# Reading the interface between a minibinder and a TatD DNase family protein

We begin with an 84-residue helical minibinder, modelled against a TatD DNase family protein from Bacteroidia.

The target: MNLFPFIDIHTHKPEIGEGNVTVRNLSPGDAIPAFTGKNFYSIGLHPWKIGSEKEDNERLLMMEDALEFDHVIFVGECGLDKLAETGFDEQMRAFNAQAFMAEEYQKPLIIHCVKAWNEVVELHKNNKPSVPWIFHGYNGSAELTQQLSERNFLFSFGPMLFRETAKAIDSFKILPMEKIFFETDEFEKSIEIVFQKGAELKEIPLEEMKVAIWENFNRIENVSFSV

The starting design: MYRYEGESDEEQAERIRIRRRRLELFQRAYDLLQQLRRARRSGADEEEIRRLQREGFEALDELYALSSPRQQEKLEDWYEELRR

The two are predicted to dock like this:
Amino acid sequence: MNLFPFIDIHTHKPEIGEGNVTVRNLSPGDAIPAFTGKNFYSIGLHPWKIGSEKEDNERLLMMEDALEFDHVIFVGECGLDKLAETGFDEQMRAFNAQAFMAEEYQKPLIIHCVKAWNEVVELHKNNKPSVPWIFHGYNGSAELTQQLSERNFLFSFGPMLFRETAKAIDSFKILPMEKIFFETDEFEKSIEIVFQKGAELKEIPLEEMKVAIWENFNRIENVSFSV
Amino acid sequence: MYRYEGESDEEQAERIRIRRRRLELFQRAYDLLQQLRRARRSGADEEEIRRLQREGFEALDELYALSSPRQQEKLEDWYEELRR
């Protein structure tokens, strides 16, 4: 019997649980730990951290250097947040630059999006990316989700699945399995518990969910895990 | 900045210099395109539009020269918009 790992595509926590695959979010300038077989990283300039153009460009330069490492597999967390105190035009400039880096390095983009769905969709349409664009912490409505799904966006679900009134629950239920990932972000519960919740909502066995997410991860990373 | 395997000090400095220039040009070309879009919407005079186009082409030409073939292909949409 082959055991499929739990896969956490967006976490701020140290790797926990032996045998899990993790993508831990880094900031520009963070040290990149040595690869141990299952510890992957993303790196990006978050919309909440936007500063002056000069400061932002230095951070973007630092993160580009990190993208040469094979186990730094995503560009992000980056994106747009209309509720943030940082300037939206500056967010757009930095996000557009990171989308170009994602395309250059052939690495998926992990996206923070708050009230900026139209802007992300427009940028995606204009860039015509050859790499996946993945919404992290997704909590869009079912109607929005169907539109985004038809445009080849992918979706990562985490703590919002545990909020009974969250839009994420209905959106998760309607999405095709191949478009779904799971994450902990800063959640106090483990990635295993997030998978268990997802399996419950899709009405499938936990092991079937683990296989599905493993297939999704291999599809976007071209990484083979022998099972 | 990270040191890549087998990279000399001179090679590292050149890599960083090229990446920095490319990023600066990307940001300038992006900003000029945003200014051009705004100027067209507001009905700015023809001299201002021609200035933005000229500066945009200058930044974009140098960016293009520093970009990979993959990125060059993506920049064609920006060239098309400047030409309008």
């Amino acid at each position: 019997m082959n055991l499929f790992p739990f896969i956490d595509i967006h976490t701020h926590k140290p790797e926990i649980g032996e045998g899990n695959v993790t993508v831990r979010n880094l900031s520009p300038g963070d040290a990149i730990p040595a690869f141990t077989g299952k510890n992957f990283y993303s790196i990006g300039l978050h919309p909440w951290k936007i500063g002056s153009e000069k400061e932002d460009n230095e951070r973007l330069l630092m993160m580009e250097d990190a993208l040469e490492f094979d186990h730094v597999i995503f560009v992000g967390e980056c994106g747009l947040d209309k509720l943030a105190e940082t300037g939206f035009d500056e967010q757009m400039r930095a996000f557009n630059a990171q989308a170009f880096m994602a395309e250059e390095y052939q690495k998926p983009l992990i996206i923070h999006c708050v009230k900026a769905w139209n802007e992300v969709v427009e940028l995606h349409k204009n860039n015509k990316p050859s790499v996946p664009w993945i919404f992290h912490g997704y909590n869009g409505s079912a109607e929005l989700t169907q539109q985004l799904s038809e445009r080849n966006f992918l979706f990562s679900f985490g703590p919002m699945l545990f909020r009974e009134t969250a839009k994420a629950i209905d959106s998760f239920k309607i999405l095709p399995m191949e478009k779904i990932f799971f994450e902990t972000d800063e959640f106090e519960k483990s990635i295993e518990i997030v998978f268990q919740k997802g399996a419950e909502l899709k009405e499938i066995p936990l092991e079937e969910m683990k296989v599905a997410i493993w297939e999704n991860f291999n599809r976007i990373e071209n990484v083979s895990f022998s099972v | 900045m990270y040191r890549y395997e087998g990279e000399s000090d001179e090679e590292q400095a050149e890599r960083i210099r090229i990446r920095r220039r490319r990023l600066e040009l990307f940001q300038r070309a992006y900003d000029l395109l945003q200014q051009l879009r705004r100027a067209r919407r507001s009905g700015a005079d023809e001299e201002e539009i021609r200035r933005l186009q000229r500066e945009g082409f200058e930044a974009l030409d140098e960016l293009y020269a520093l970009s990979s073939p993959r990125q060059q292909e993506k920049l064609e949409d920006w060239y098309e918009e400047l030409r309008r």

The binder lies across a largely helical, acidic face. Its N-terminal loop rests near the target's Asp65 and Phe69, and its first helix offers arginines to Glu58, Glu64, Asp65 and Glu68. Farther along, that helix covers the target's Asn57, Arg93, Asn96 and Phe100, while the third helix reaches Phe100, Glu103 and Glu104.

Every structure and every effect on binding here is computed, not measured. We compare each design with the best one so far, which we call the template. Mutations are always in the binder.

## Tyr2Ile/Arg19Ala/Tyr30Ala/Asp77Gln

For this combination, the prediction against the target is strongly unfavorable. No reliable placement emerges, so we can only ask what is removed. Binder Arg19 pairs with the target's Glu64, Asp65 and Glu68, and binder Tyr30 covers its Met92, Arg93 and Asn96. Alanine can do neither job, though we cannot separate these losses from the other mutations.

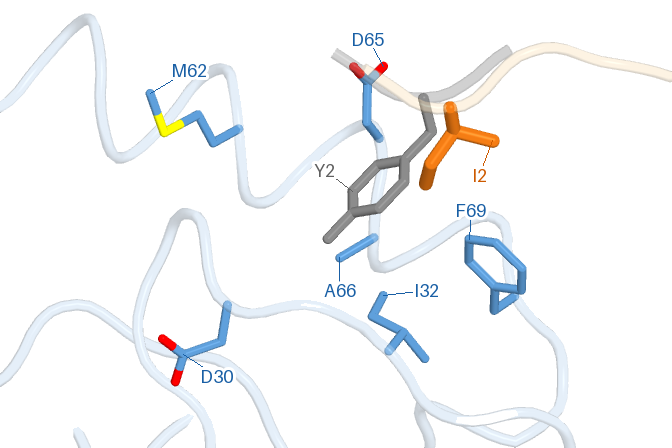
Tyr2Ile near target Asp30, Asp65 and Phe69, with the old side chain gray, the new one orange and target residues blue. Each close-up shows one of several predicted models, with close polar atoms joined by dashes; only those that persist from model to model count as bonds in the text.

## Tyr2Phe/Arg22Met/Leu23Met/Tyr30Ser

With this variant, binding is expected to fall far below the template's. In the binder's first helix, Met23 keeps the leucine's contacts, but Met22 gives up the salt bridge to target Glu64. Ser30 hydrogen-bonds to target Asn96 while leaving Met92 and Arg93 uncovered. Binder Phe2, lacking a hydroxyl, loses the bond to target Asp30's backbone. The lost charge and coverage are plausible costs.

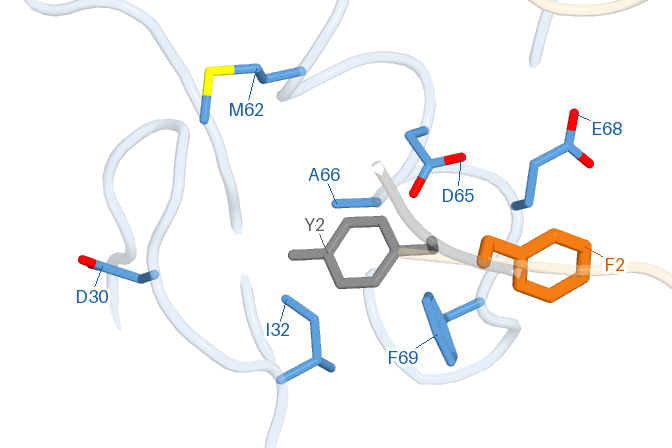
Tyr2Phe beside target Asp30, Asp65, Glu68 and Phe69.

## Gln27Glu/Lys74His

There is reason to expect that this pair makes binding much weaker. Binder Glu27 gains a salt bridge to target Arg93, but loses the hydrogen bond to Asn57 and brings negative charge near Glu53. Binder His74, shorter than lysine and mostly neutral, forfeits the salt bridge to target Glu103 and the bonds to the Asn127 and Lys128 backbone. Both mutations make the binder more negative, which probably suits this face poorly.

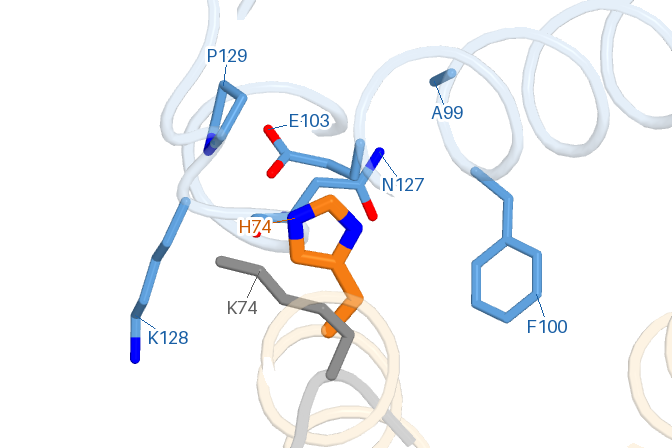
Lys74His beside target Glu103, Asn127 and Lys128.

## Arg19Leu/Phe26Thr

Here the forecast is strongly unfavorable, and the model cannot settle on a pose. Leucine at binder position 19 has no charge for the target's acidic cluster, and threonine at 26 removes the ring lying against target Asn96, Ala97 and Phe100. Either could contribute.

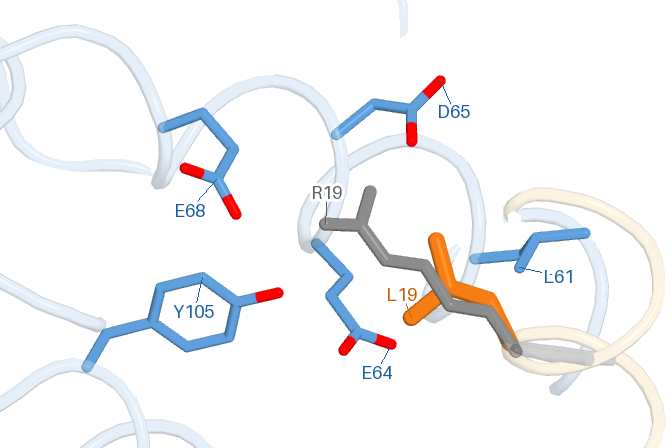
Arg19Leu laid onto the template's pose, near target Glu64, Asp65, Glu68 and Tyr105.

## Phe26Val/Gln27His/Tyr30Phe/Glu62Ala

Once these mutations are in, binding is expected to increase over the template. Binder Val26 retains only target Phe100 as a partner, and His27 preserves the hydrogen bond to target Asn57. Binder Phe30 keeps the tyrosine's contacts and adds target Leu123, a natural neighbor for a nonpolar ring. Binder position 62 makes no lasting contact either way.

Elsewhere, binder Trp78 now meets target Asn96 and Asn127, perhaps helped by the smaller residue at 26, while binder Asp31 loses its salt bridge to target Arg93. The credit belongs to the group, and all four mutations enter the new template.

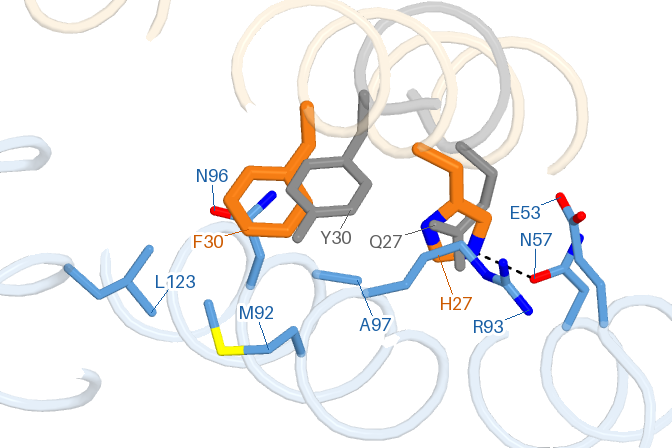
Gln27His and Tyr30Phe among target Asn57, Met92, Arg93, Asn96 and Leu123.

## Tyr4Asp/Phe30Tyr/Asp31Gly/Ser67Met

We expect this set to weaken binding. Binder Asp4 loses the tyrosine's hold on target Asp65 and Glu68, where like charges would repel. Restoring Tyr30 costs the contact with target Leu123, and Gly31 may loosen the binder's helix. Binder Met67 does reach target Phe100, apparently without making up the difference.

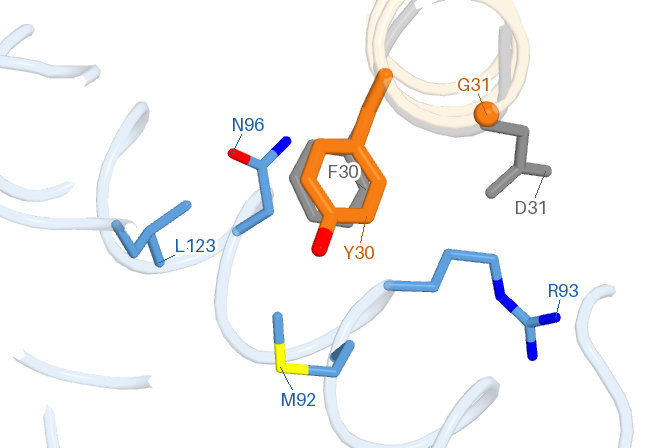
Phe30Tyr and Asp31Gly near target Met92, Arg93, Asn96 and Leu123.

## Arg20Thr/Arg22Leu/Lys74Glu/Leu75Trp

The predicted effect on binding is strongly unfavorable. The binder gives up its arginines' salt bridges to target Glu58 and Glu64, and its new Glu74 sits beside target Glu103, acid against acid. Binder Leu22 and Trp75 both lean on target Phe100, but that greasy contact seems poor compensation for the lost charge pairing.

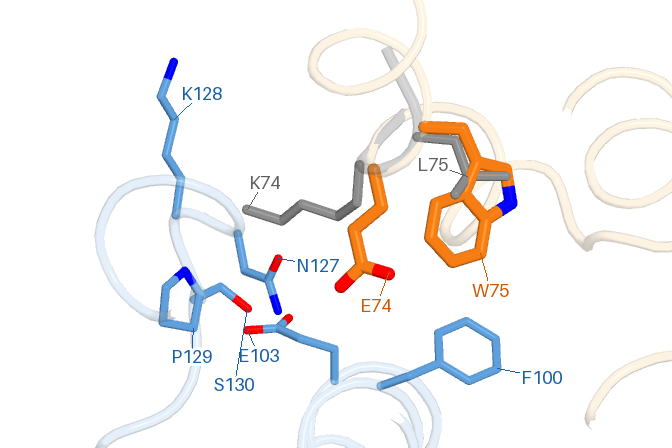
Lys74Glu and Leu75Trp near target Phe100, Glu103 and Lys128.

## Arg19Tyr/Glu24Val

For this variant, binding is expected to drop sharply from the template's, and the pose is uncertain. Binder Glu24 only grazes target Asn57, whereas Arg19 ties into the acidic cluster and Tyr105. Losing the arginine is the likelier cause, though the valine may add to it.

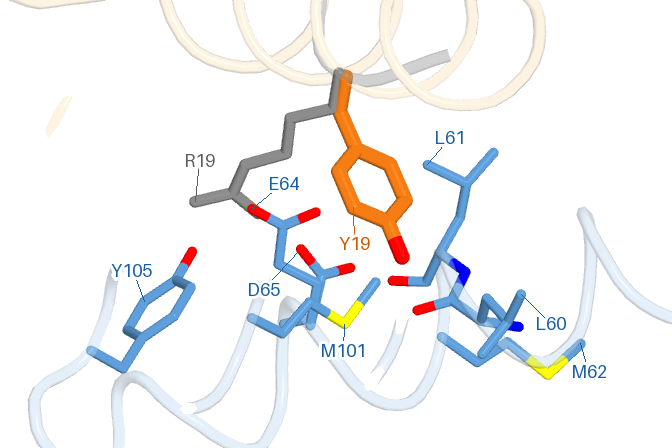
Arg19Tyr laid onto the template's pose, near target Glu64, Asp65 and Tyr105.

## Arg15Leu/Arg20Gln/Val26Phe/Lys74Tyr

There is reason to expect weaker binding from this combination. Binder Tyr74 spreads across target Ala99, Phe100, Glu103, Asn127 and Pro129, and Phe26 recovers target Asn96 and Ala97. But the binder's salt bridges from Arg15 to target Asp65 and from Arg20 to Glu58 are gone, as is Phe30's contact with target Leu123. Again, broader packing appears not to repay lost charge.

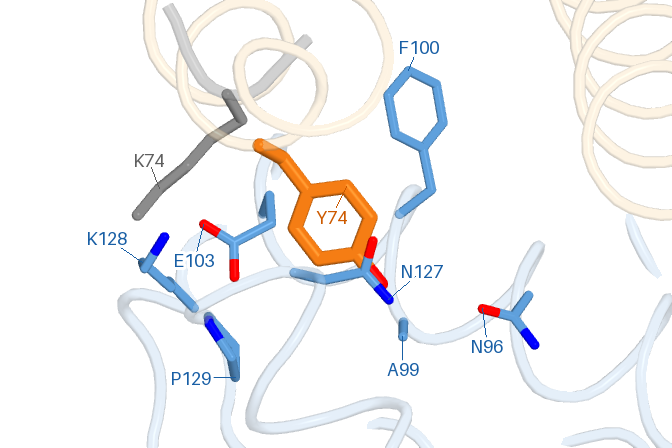
Lys74Tyr among target Phe100, Glu103, Asn127 and Pro129.

## Arg15Ala/Arg19Asp/Arg70Gln/Gln71Arg

This set is predicted to be strongly unfavorable, and the binder adopts a different pose. Its Ala15 and Gln70 have no stable partners, and its Asp19 faces the like charge of target Glu68. Binder Arg71 leaves the glutamine's site at target Phe100 and pairs with Glu64 and Asp65. The acidic cluster seems to recruit another arginine, at the price of the original fit.

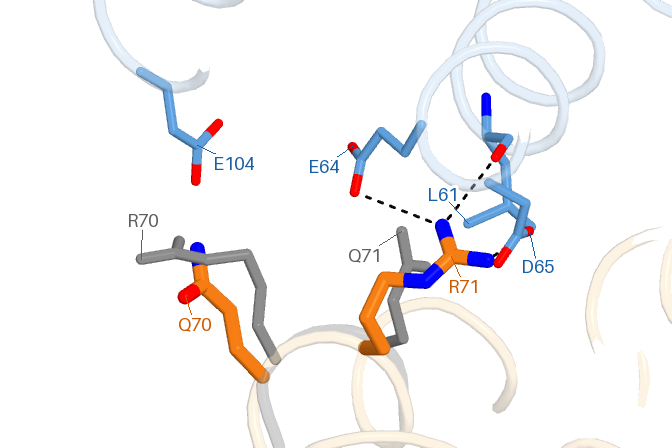
Gln71Arg and Arg70Gln, with the old binder laid onto the new pose, near target Leu61, Glu64, Asp65 and Glu104.

## Tyr2Trp/Arg38Lys

With these mutations, binding is expected to stay about level with the template. Binder Trp2 rests against target Asp65 and Phe69 as tyrosine does, and keeps the hydrogen bond to Asp65, which comes from the binder's backbone. Binder Lys38 gives up only a glancing contact with target Asp89. We keep the template.

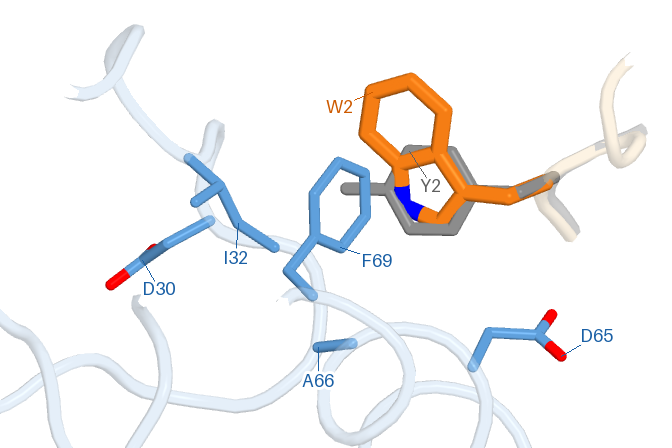
Tyr2Trp beside target Asp65 and Phe69.

## Glu73Ala/Leu82Val

We have reason to expect binding that is neither much stronger nor much weaker. Both positions lie in the binder's third helix, and neither engages the target steadily, before or after. A few contacts shift elsewhere, and the template stands.

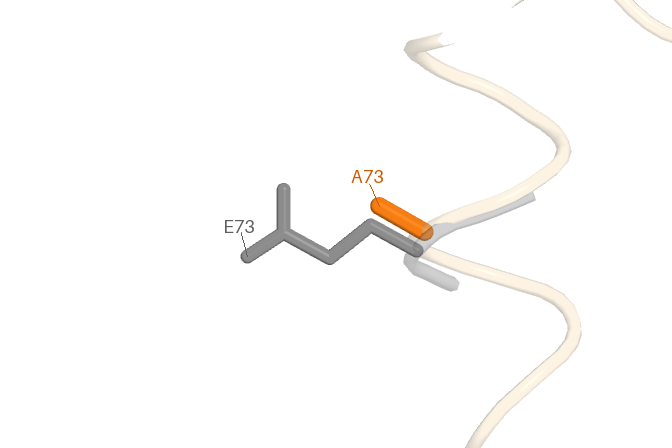
Glu73Ala, with no target residue close enough to be drawn.

## Arg19Tyr/Arg22Lys

The prediction for this pair is unfavorable. Binder Tyr19 has a pose this time, hydrogen-bonding to target Glu68 and Tyr105, but it cannot form salt bridges. Binder Lys22 turns from target Glu64 to Glu104, so Glu64 loses its positive partners. Neutral hydrogen bonds look like an incomplete substitute for arginine.

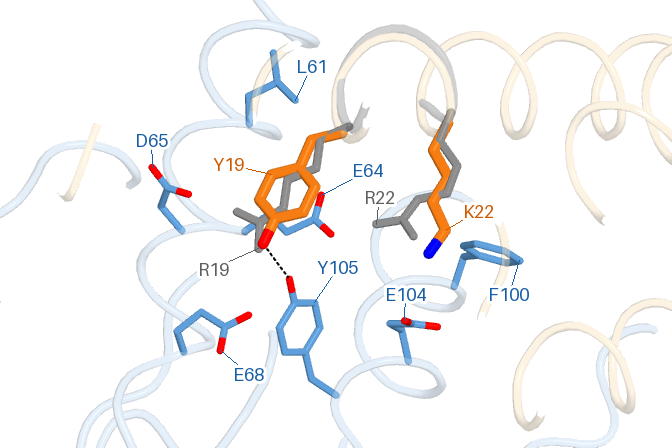
Arg19Tyr and Arg22Lys near target Glu64, Glu68, Glu104 and Tyr105.

## Tyr4Lys/Arg15His/Arg37Ser/Gln71Tyr

Taking these together, binding is expected to decrease relative to the template. Binder positions 2, 4 and 15 all lose polar bonds to target Asp65, and Lys4 touches target Glu68 without forming a salt bridge. Binder Tyr71 stays against target Phe100 but loses the hydrogen bond to its backbone, while Ser37 sheds only a marginal contact. Positive charge evidently needs the right placement.

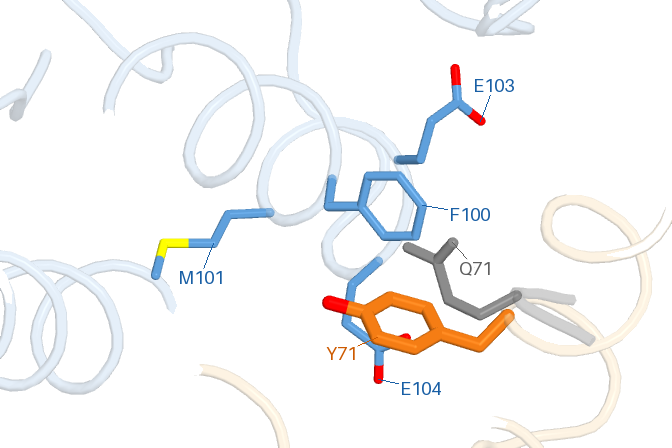
Gln71Tyr beside target Phe100, Glu103 and Glu104.

## Tyr2Leu/Arg19Asn

There is reason to expect that this pair weakens binding greatly. Binder Leu2 preserves the tyrosine's contacts with target Asp65 and Phe69. Binder Asn19, short and neutral, merely brushes target Leu61 and Glu64, and the arginine's network disappears. That points toward position 19.

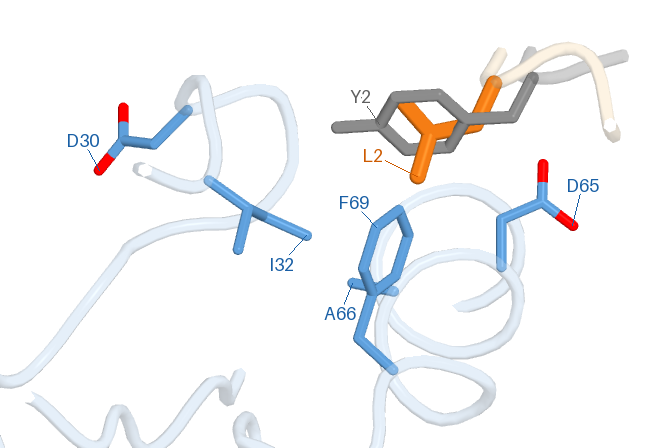
Tyr2Leu beside target Asp65 and Phe69.

## Tyr2Ile/Tyr4Phe

For this pair, the prediction is favorable. Binder Ile2 keeps the backbone hydrogen bond to target Asp65 and the contact with Phe69. Binder Phe4 trades a hydrogen bond to target Asp65 for packing against it, and stays against Glu68. These small changes do not clearly explain the gain. Both mutations enter the template, which suggests that Tyr2Ile was not the main trouble in the first design.

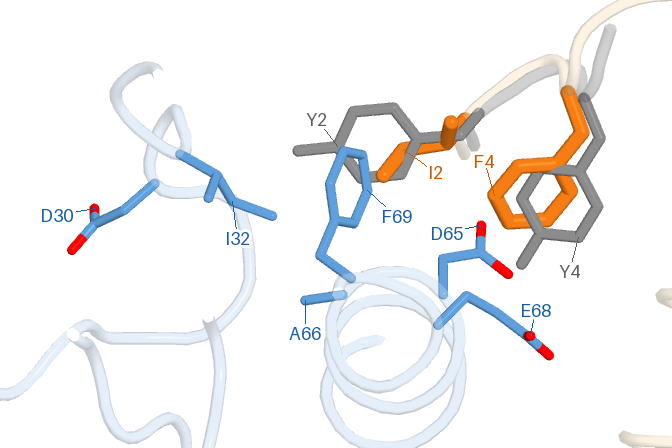
Tyr2Ile and Tyr4Phe near target Asp65, Glu68 and Phe69.

## Met1Phe/Ala39Leu

Once this variant is considered, binding is expected to remain about level with the template. Binder Phe1 covers target Leu61 and Met62 just as methionine does, so either hydrophobic side chain seems to serve. Binder position 39 stays clear of the target. Neither mutation is carried forward.

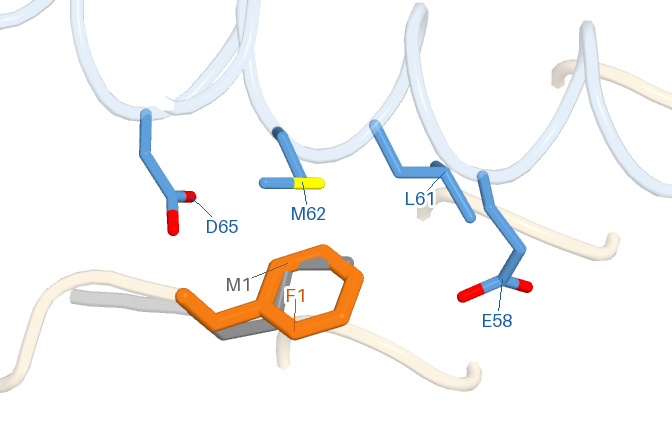
Met1Phe beside target Leu61 and Met62.

## What this target wants from a binder

The best design carries Tyr2Ile/Tyr4Phe/Phe26Val/Gln27His/Tyr30Phe/Glu62Ala. It is predicted to bind better than the start, with a confidently modelled interface.

Its sequence: MIRFEGESDEEQAERIRIRRRRLELVHRAFDLLQQLRRARRSGADEEEIRRLQREGFEALDALYALSSPRQQEKLEDWYEELRR

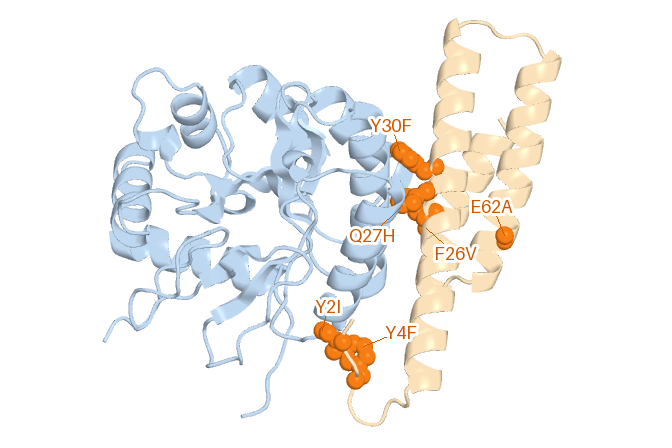
The whole final complex, with the target pale blue, the binder pale orange and side chains that differ from the start as orange spheres.

No mutation was tried alone, so our advice rests on patterns. Above all, the predictions favor arginine at binder position 19, reaching target Glu64, Asp65 and Glu68: every design replacing it fares worse. They also favor the binder's flanking Arg15, Arg20 and Arg22, facing target Asp65, Glu58 and Glu64.

Along the binder's first helix, they favor a compact valine at 26 against target Phe100, a hydrogen-bonding histidine at 27 for Asn57, and phenylalanine at 30 reaching Met92 and Leu123. In its third helix, Gln71 and Lys74 are worth keeping for their bonds to the target's backbone. Its N-terminal loop does well with hydrophobic residues at 1, 2 and 4, with some freedom at the first two.

The predictions argue against placing acids beside the target's acids, shrinking binder position 30, and trading the arginines' salt bridges for bulk. They favor long, positive side chains aimed at the acidic cluster, with well-fitted nonpolar packing alongside.